# Adenosylcobinamide Kinase: Binder Changes in Question and Answer

The target is adenosylcobinamide kinase from Actinomycetes; the sequence may be one domain of it.

Target sequence: MLGSAQGSPTGRTLILGGARSGKSAQAEGLLATDRPAVYLATGRRDPADADFSARIAAHTARRPPEWRTVELSTGAELPARLRELAASTPATPVLVDDLATWLAGLFDDHDVWADSATVGPSAREQLDLLVSAVAAYGSPLVLVSAEVGLGVIPSTRSGRLFRDELGALNARLAEVCDEVFLVVAGLPLRLR

Starting design, the first baseline: SRRIFREVMDVIEELERRHERRVEEILENYSGDEAERLIREAKQELIAKVLEEVRKYKERLAAQ

Computed backbone of the complex, before any changes:
């Protein structure tokens, strides 16, 4: 474990699962590190949504108090923040929760929902930057994503595009991560 | 291997959708201890089917 050309070995892990699978709790347990970690929250805060606020509070209460929470407000912030955090030596341990919500926000930012056959070049650029940042990350990194688009077959073009792009993103990330788990009914199953 | 990954995730998603429908059916038709037993059995069946698909996926990756 010592002596790699890049310093400490990377621990890049992709966690997949359905909405109530327990994947977030599994991800938090897997990023056990003696260094302070950064939690990148991809949900965009709505202070009027009490249910959302209760979920955020429950998640915050579970994490070690020395972790820092960063709430992302644009899709471009995720790849950019990963590149910034990677610049430390060693790079900062990171948990990202979650990529389905991140992608929905990216579609908002780039007006993809409005009737698009494709995500367009600006959103595609951010998807590519994310995969590159993950592939290059040199410290423990855990990514939480939905295994599929919400369990309902979308009836709209943009809904079908979202499902396809999330599946494609998950496949790209599974290729560059060191470990991949699927959480089914609370049970973490190693895919790789 | 992105294709193999996508294929296995599609199969697992369908297994999970069938499971959700089965649980809904159980709750519509049964209650109490009987519903709990049937849901536990359905969960065990889902886990067994997903584990088999994961095994097949790993074999396909090893064959590349």
């Amino acid at each position: 474990m010592l002596g790699s050309a890049q310093g400490s070995p990377t621990g890049r892990t992709l966690i997949l699962g359905g909405a109530r699978s327990g994947k977030s709790a599994q991800a938090e347990g897997l990023l056990a590190t003696d260094r302070p970690a950064v939690y990148l929250a991809t949900g965009r805060r709505d202070p009027a949504d009490a249910d959302f606020s209760a979920r955020i509070a429950a998640h915050t209460a579970r994490r070690p108090p020395e972790w820092r929470t960063v709430e992302l407000s644009t899709g471009a912030e995720l790849p950019a923040r990963l590149r910034e955090l990677a610049a430390s030596t060693p790079a900062t341990p990171v948990l990202v929760d979650d990529l389905a919500t991140w992608l929905a926000g990216l579609f908002d930012d780039h007006d993809v929902w409005a009737d698009s056959a494709t995500v367009g070049p600006s959103a595609r650029e951010q998807l590519d930057l994310l995969v590159s940042a993950v592939a290059a990350y040199g410290s423990p990194l855990v990514l939480v994503s939905a295994e599929v688009g919400l369990g309902v077959i979308p009836s709209t073009r943009s809904g079908r595009l979202f499902r396809d792009e999330l599946g494609a993103l998950n496949a790209r990330l599974a290729e560059v991560c060191d470990e991949v788990f699927l959480v089914v009914a609370g049970l973490p199953l190693r895919l790789r | 291997s992105r294709r193999i990954f996508r294929e296995v995730m599609d199969v697992i998603e369908e297994l999970e959708r069938r499971h959700e429908r089965r649980v809904e059916e159980i709750l519509e038709n049964y209650s109490g201890d009987e519903a709990e037993r049937l849901i536990r059995e359905a969960k065990q069946e889902l886990i067994a089917k997903v584990l088999e698909e994961v095994r097949k996926y790993k074999e396909r990756l090893a064959a590349q």

Every structure and every binding effect described here is computed, and none has been measured.

## Asn2, Leu5 and Met51

The design puts asparagine in place of Arg2, leucine in place of Phe5 and methionine in place of Leu51. In the baseline, Arg2 on the binder's first helix forms a salt bridge with target Glu175, and Phe5 packs against target Leu16, Asn170, Ala171 and Ala174. Leu51, on the second helix, rests on target Leu189. How would you label this variant with respect to binding: gain, loss or neutral?

Prediction: Loss, a plain one; the baseline stays. Asn2 keeps only Ala171, Leu5 makes just faint contacts, and Met51 still rests on Leu189. A likely reason is that neutral asparagine cannot replace the salt bridge, though the three changes are not separated.

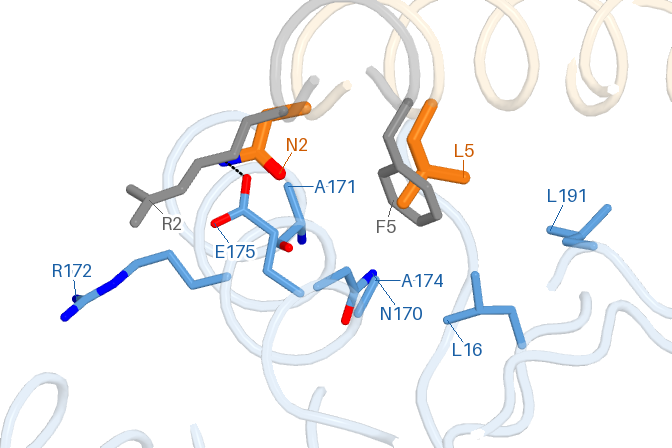
Asparagine in place of Arg2 and leucine in place of Phe5, with old side chains gray, new ones orange and target residues, including Leu16, Ala171 and Glu175, blue. Dashes in these pictures mark polar contacts in a single prediction; the text follows the consensus of the predictions, so the two can differ.

## Ser10, Lys13 and Tyr43

Here serine stands in place of Asp10, lysine in place of Glu13 and tyrosine in place of Lys43. In the baseline, Glu13 on helix 1 forms a salt bridge with target Arg163, which Asp10 only grazes. Lys43 on helix 2 has no steady contact. Is binding lost with these changes?

Prediction: Yes, binding declines by a large margin, and the baseline is kept. Lys13 now lies against target Glu147, Val148 and Gly149, while Tyr43 gains Ala185. The likely cost is at position 13, where a positive side chain cannot pair with positive Arg163.

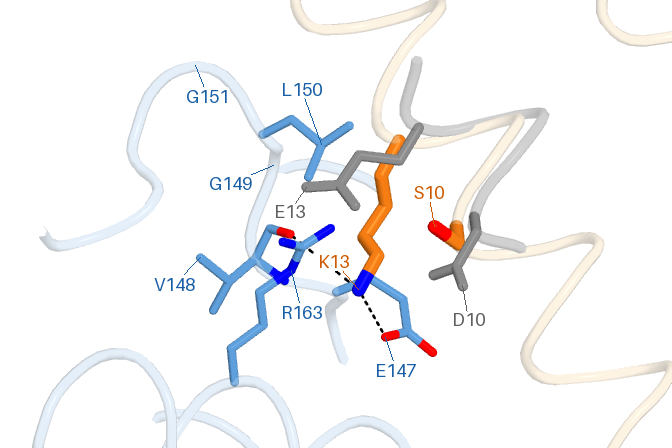
Lysine in place of Glu13 and serine in place of Asp10, near target Glu147, Val148 and Arg163.

## Phe2, Ala5 and Gln58

This design has phenylalanine in place of Arg2, alanine in place of Phe5 and glutamine in place of Lys58. Arg2 and Phe5 hold Glu175 and the Leu16–Ala174 patch, as before. Lys58, late in helix 2, hydrogen-bonds to the backbone of target Arg190 and packs on Leu191. What is the consequence for binding?

Prediction: Decline, and a large one; the baseline is unchanged. The model cannot place this variant reliably, so its new contacts can't be read. Alanine is much smaller than phenylalanine and probably fills less of the patch, but the changes come together.

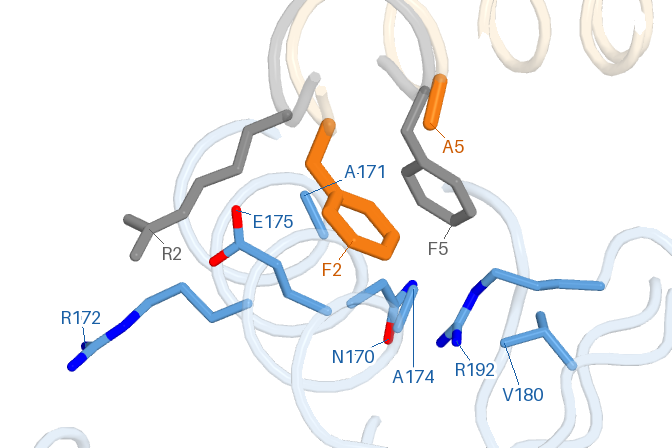
Phenylalanine in place of Arg2 and alanine in place of Phe5, laid onto the earlier design's pose near target Ala171, Ala174 and Glu175.

## Ser5, Ser6 and Val9

Serine takes the place of both Phe5 and Arg6, and valine is in place of Met9. All three sit on helix 1: Phe5 on its mostly greasy patch, Arg6 against target Gly167 and Ala171, and Met9 against target Glu147. Do these changes weaken binding?

Prediction: Yes, they do, and strongly, so the baseline stands. No trustworthy placement emerges to show new contacts. Small, polar serine is likely a poor substitute for Phe5's bulk, though no single change can be blamed.

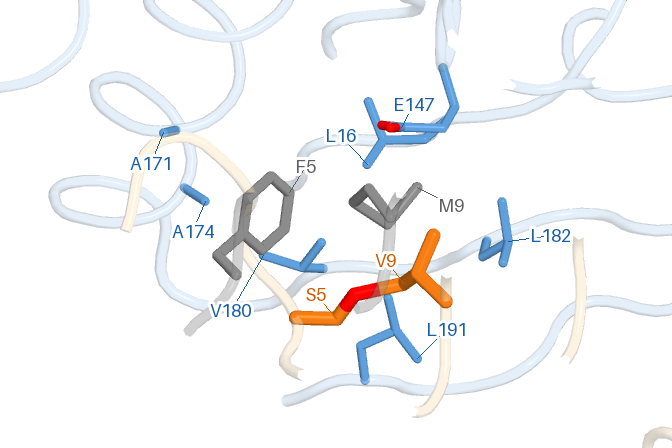
Valine in place of Met9 and serine in place of Phe5, near target Leu16, Glu147 and Ala171.

## Arg5, Lys13 and Lys16

Now arginine is in place of Phe5, lysine in place of Glu13 and lysine in place of Glu16. Phe5 fills the same patch and Glu13 pairs with Arg163, while Glu16 lies near target Glu147, a like charge. Is binding gained or reduced?

Prediction: Reduced, by a wide margin; the baseline does not move. The predicted complex is too uncertain to give contacts. Swapping Glu13 for a positive residue probably costs the pairing with Arg163, and may outweigh any relief near Glu147.

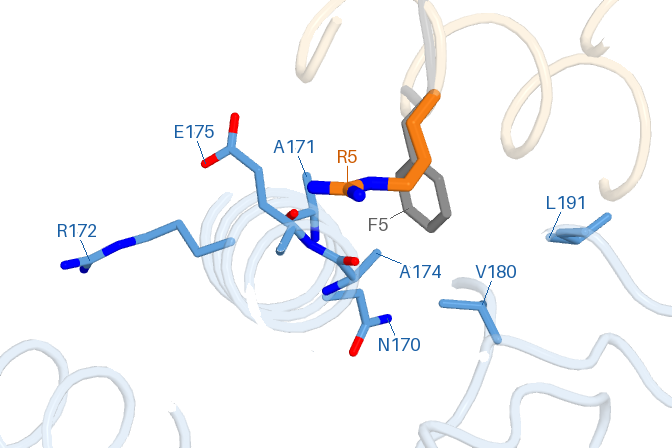
Arginine in place of Phe5, laid onto the earlier design's pose near target Asn170, Ala171 and Ala174.

## Ser5, Ile13 and Phe47

The changes are serine in place of Phe5, isoleucine in place of Glu13 and phenylalanine in place of Ile47. Ile47, on helix 2, packs on target Leu187; the other two hold the contacts already described. Gain, loss or neutral?

Prediction: Loss, again large, with the baseline retained. The new side chains have no dependable position at the target. Uncharged isoleucine cannot form Glu13's salt bridge, a likely part of the cost.

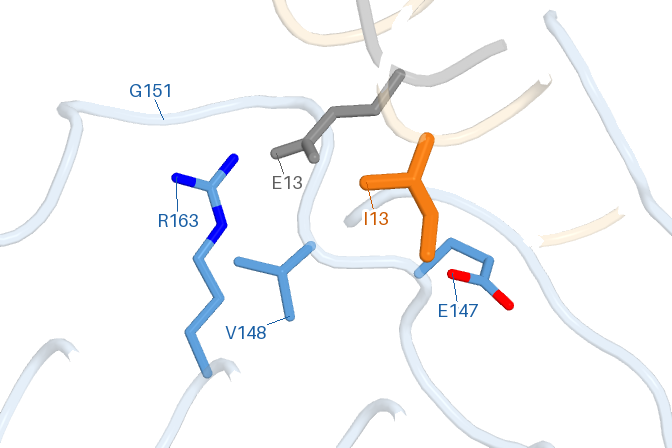
Isoleucine in place of Glu13, near target Glu147, Val148 and Arg163.

## Val12 and Glu17

Valine goes in place of Ile12 and glutamate in place of Arg17, both on helix 1. Ile12 packs on target Leu182, and Arg17 sits near Arg163, a like charge. Is binding lost with this pair?

Prediction: No, it's gained, plainly. Both changes carry forward into a new baseline. Val12 still packs on Leu182, and Glu17 moves onto target Val152. The contacts don't settle why: a like-charge pair disappears, but so do packing contacts from Arg2 and Met9.

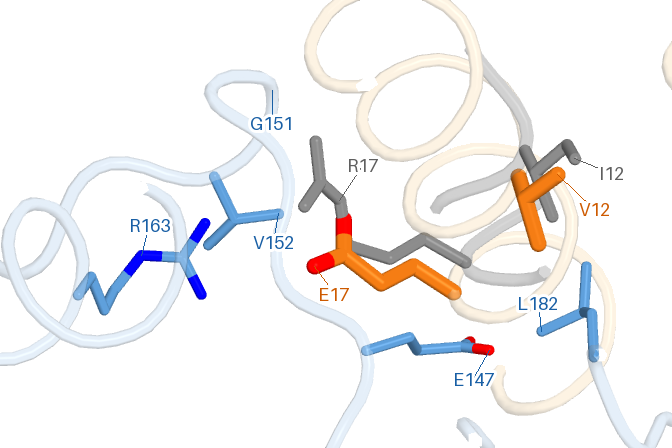
Glutamate in place of Arg17 and valine in place of Ile12, near target Val152, Arg163 and Leu182.

## Arg51 and Phe58

On helix 2, arginine is in place of Leu51, which packs on target Leu189, and phenylalanine is in place of Lys58, which holds the Arg190 backbone and Leu191. What is the consequence for binding?

Prediction: Decline, of plain size; the baseline stays. Arg51 still packs on Leu189 and Phe58 on Leu191. Phenylalanine's side chain cannot hydrogen-bond to the backbone as lysine's does, which may explain the loss.

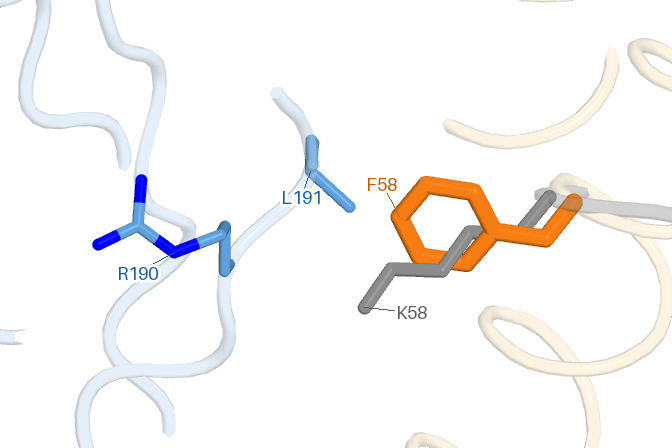
Phenylalanine in place of Lys58, near target Arg190 and Leu191.

## Val5, Ser6 and Met17

Valine is in place of Phe5, serine in place of Arg6 and methionine in place of Glu17. Phe5 and Arg6 keep their helix 1 contacts in the baseline, and Glu17 packs on Val152. Does this combination weaken binding?

Prediction: Yes, greatly, and the baseline holds. The variant has no reliable placement. Valine is greasy but smaller than phenylalanine, so it may leave the patch underfilled; the other two changes could also contribute.

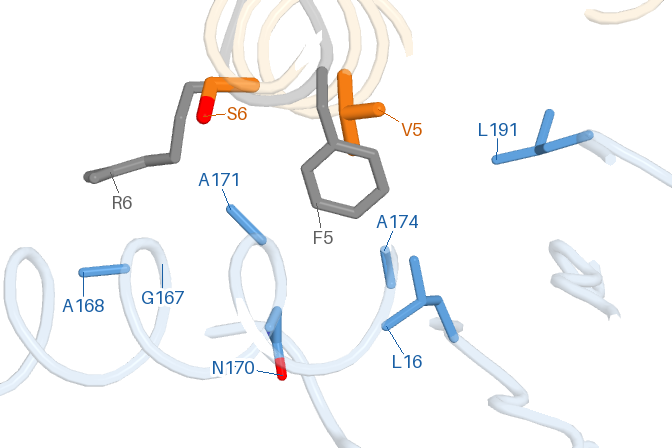
Valine in place of Phe5 and serine in place of Arg6, near target Leu16, Gly167 and Ala171.

## Leu8, Arg17 and Glu27

This design places leucine in place of Val8, arginine in place of Glu17 and glutamate in place of Leu27. All are on helix 1. Glu17 packs on Val152, whereas Val8 and Leu27 have no steady target contact. Is binding gained or reduced?

Prediction: Gained, plainly, and all three changes join the baseline. Leu8 now packs on target Leu191, Arg17 returns to the neighborhood of Arg163, and Glu27 touches nothing steadily. Leucine's extra greasy bulk is a plausible contributor, but it is not isolated.

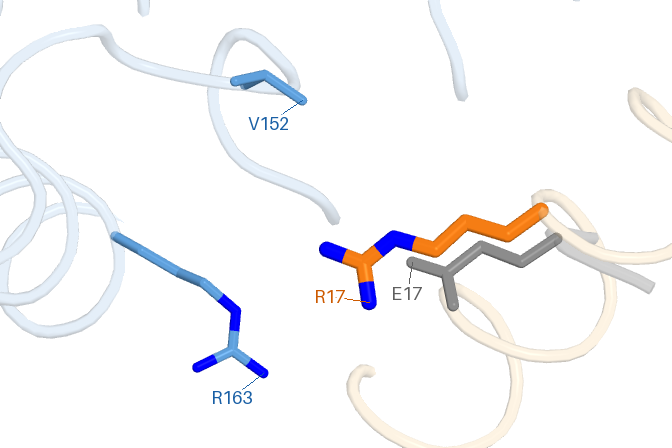
Arginine in place of Glu17, near target Val152 and Arg163.

## Met16 and Trp58

Methionine is in place of Glu16, which lies near like-charged Glu147, and tryptophan is in place of Lys58, with its Arg190 backbone bond and Leu191 packing. Which label fits: gain, loss or neutral?

Prediction: Loss, a large one, so the baseline remains. Met16 packs on Val148, and Trp58 keeps the backbone bond while spreading over Arg190, Leu191 and Arg192. These contacts look fuller, so they don't explain the result.

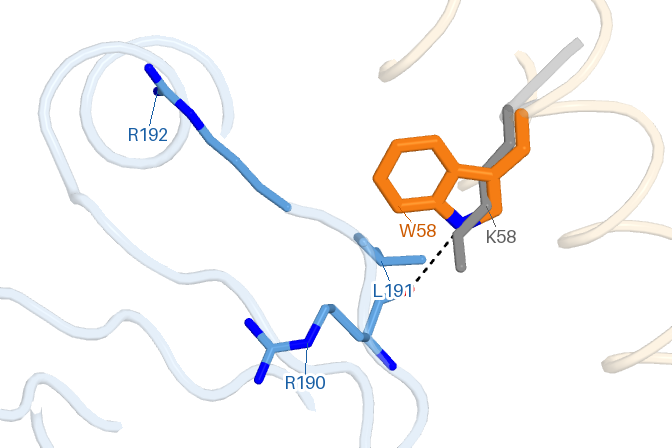
Tryptophan in place of Lys58, near target Arg190, Leu191 and Arg192.

## Lys6 and Leu50

Lysine is in place of Arg6, which packs on Gly167 and Ala171, and leucine is in place of Val50, which packs on target Val184 and Leu189 from helix 2. Is binding lost?

Prediction: Yes, it falls far, and the baseline is kept. Lys6 touches Ala168 and Ala171, while Leu50 keeps Val184 but not Leu189. Neighboring Leu46 and Leu51 lose their packing too, perhaps because the larger leucine fits less well there.

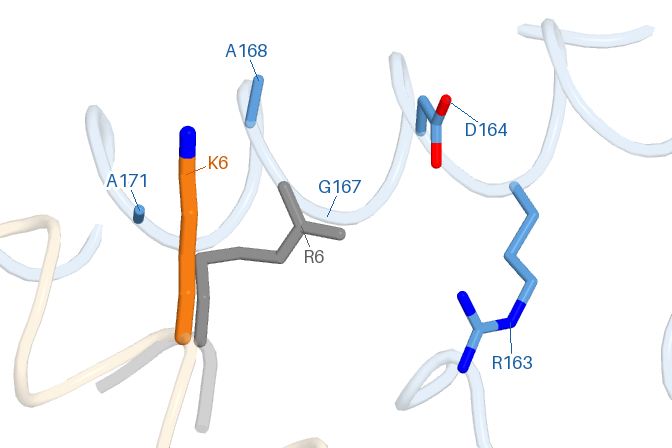
Lysine in place of Arg6, near target Gly167, Ala168 and Ala171.

## Gly2, Gln13 and Ile58

Glycine is in place of Arg2, glutamine in place of Glu13 and isoleucine in place of Lys58. These replace the salt bridges to Glu175 and Arg163 and the bond to the Arg190 backbone. Describe the effect on binding.

Prediction: Decline, and a steep one; the baseline is unchanged. Gly2 and Ile58 make only faint contacts, while Gln13 hydrogen-bonds to the backbone of Gly149. The likely reason is that neutral replacements cannot restore either salt bridge.

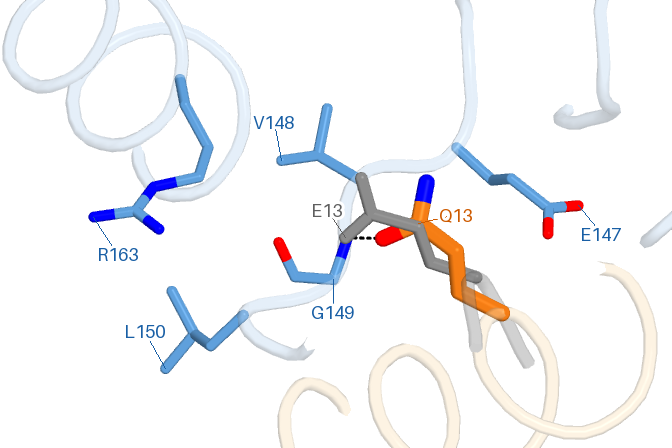
Glutamine in place of Glu13, near target Val148, Gly149 and Arg163.

## Glu51, Ile54 and His58

All on helix 2, glutamate is in place of Leu51, isoleucine in place of Val54 and histidine in place of Lys58. Leu51 packs on Leu189, Val54 on Leu191, and Lys58 holds the Arg190 backbone and Leu191. Do these changes weaken binding?

Prediction: No, they strengthen it, plainly, and all three enter the baseline. Glu51 still packs on Leu189, Ile54 reaches both Leu189 and Leu191, and His58 hydrogen-bonds to the Leu191 backbone. Isoleucine's added greasy bulk may help, though the changes are not separated.

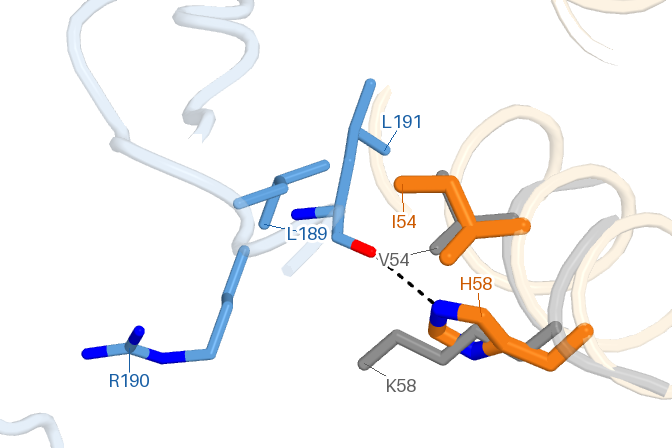
Isoleucine in place of Val54 and histidine in place of Lys58, near target Leu189, Arg190 and Leu191.

## Leu2 and Phe6

Leucine is in place of Arg2, with its Glu175 salt bridge, and phenylalanine is in place of Arg6, which packs on Gly167 and Ala171. Is binding gained or reduced?

Prediction: Reduced, by a large margin; the baseline stays. Leu2 packs on Ala168, and Phe6 on Val148, Leu150 and Gly167. Uncharged leucine cannot keep the salt bridge, a probable cost, and Phe5 also loses its contact with Ala174.

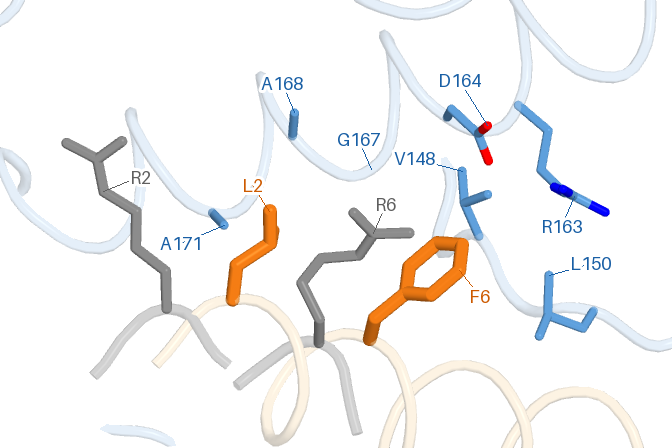
Phenylalanine in place of Arg6 and leucine in place of Arg2, near target Val148, Gly167 and Ala171.

## The best design

The overall best is the baseline reached with Glu51, Ile54 and His58. It also carries Leu8, Val12 and Glu27, and has arginine at position 17, as at the start. Its binding is predicted to be far better than the starting design's.

Final design: SRRIFRELMDVVEELERRHERRVEEIEENYSGDEAERLIREAKQELIAKVEEEIRKYHERLAAQ

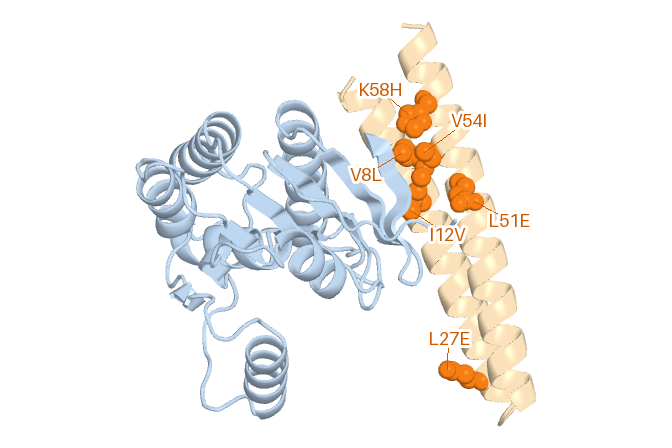
The whole final complex, with the target pale blue, the binder pale orange and the side chains that differ from the start as orange spheres.

## What this target wants from a binder

The predictions favor a first helix that combines charge pairing with one large aromatic. Position 2 favors arginine, facing Glu175, and position 13 favors glutamate, facing Arg163. Position 5 favors phenylalanine against Leu16, Asn170, Ala171 and Ala174. Position 6 favors arginine. Every replacement tried at these four positions is predicted to lose binding, though always alongside other changes.

Against the target's strands, the predictions favor greasy side chains: leucine at 8 and 46, valine at 12 and 50, and isoleucine at 47 and 54. Position 58 seems to suit a polar side chain that can bond to the backbone, but this is not sufficient, since the tryptophan design keeps such a bond and still falls. Position 51 is less clear: glutamate appears in a gain, methionine and arginine in losses, and all three touch Leu189. Position 17 is also open, since both glutamate and arginine appear in improved designs.

The changes to avoid, on these predictions, are small or charged residues at 5, neutral or positive ones at 13, and uncharged ones at 2.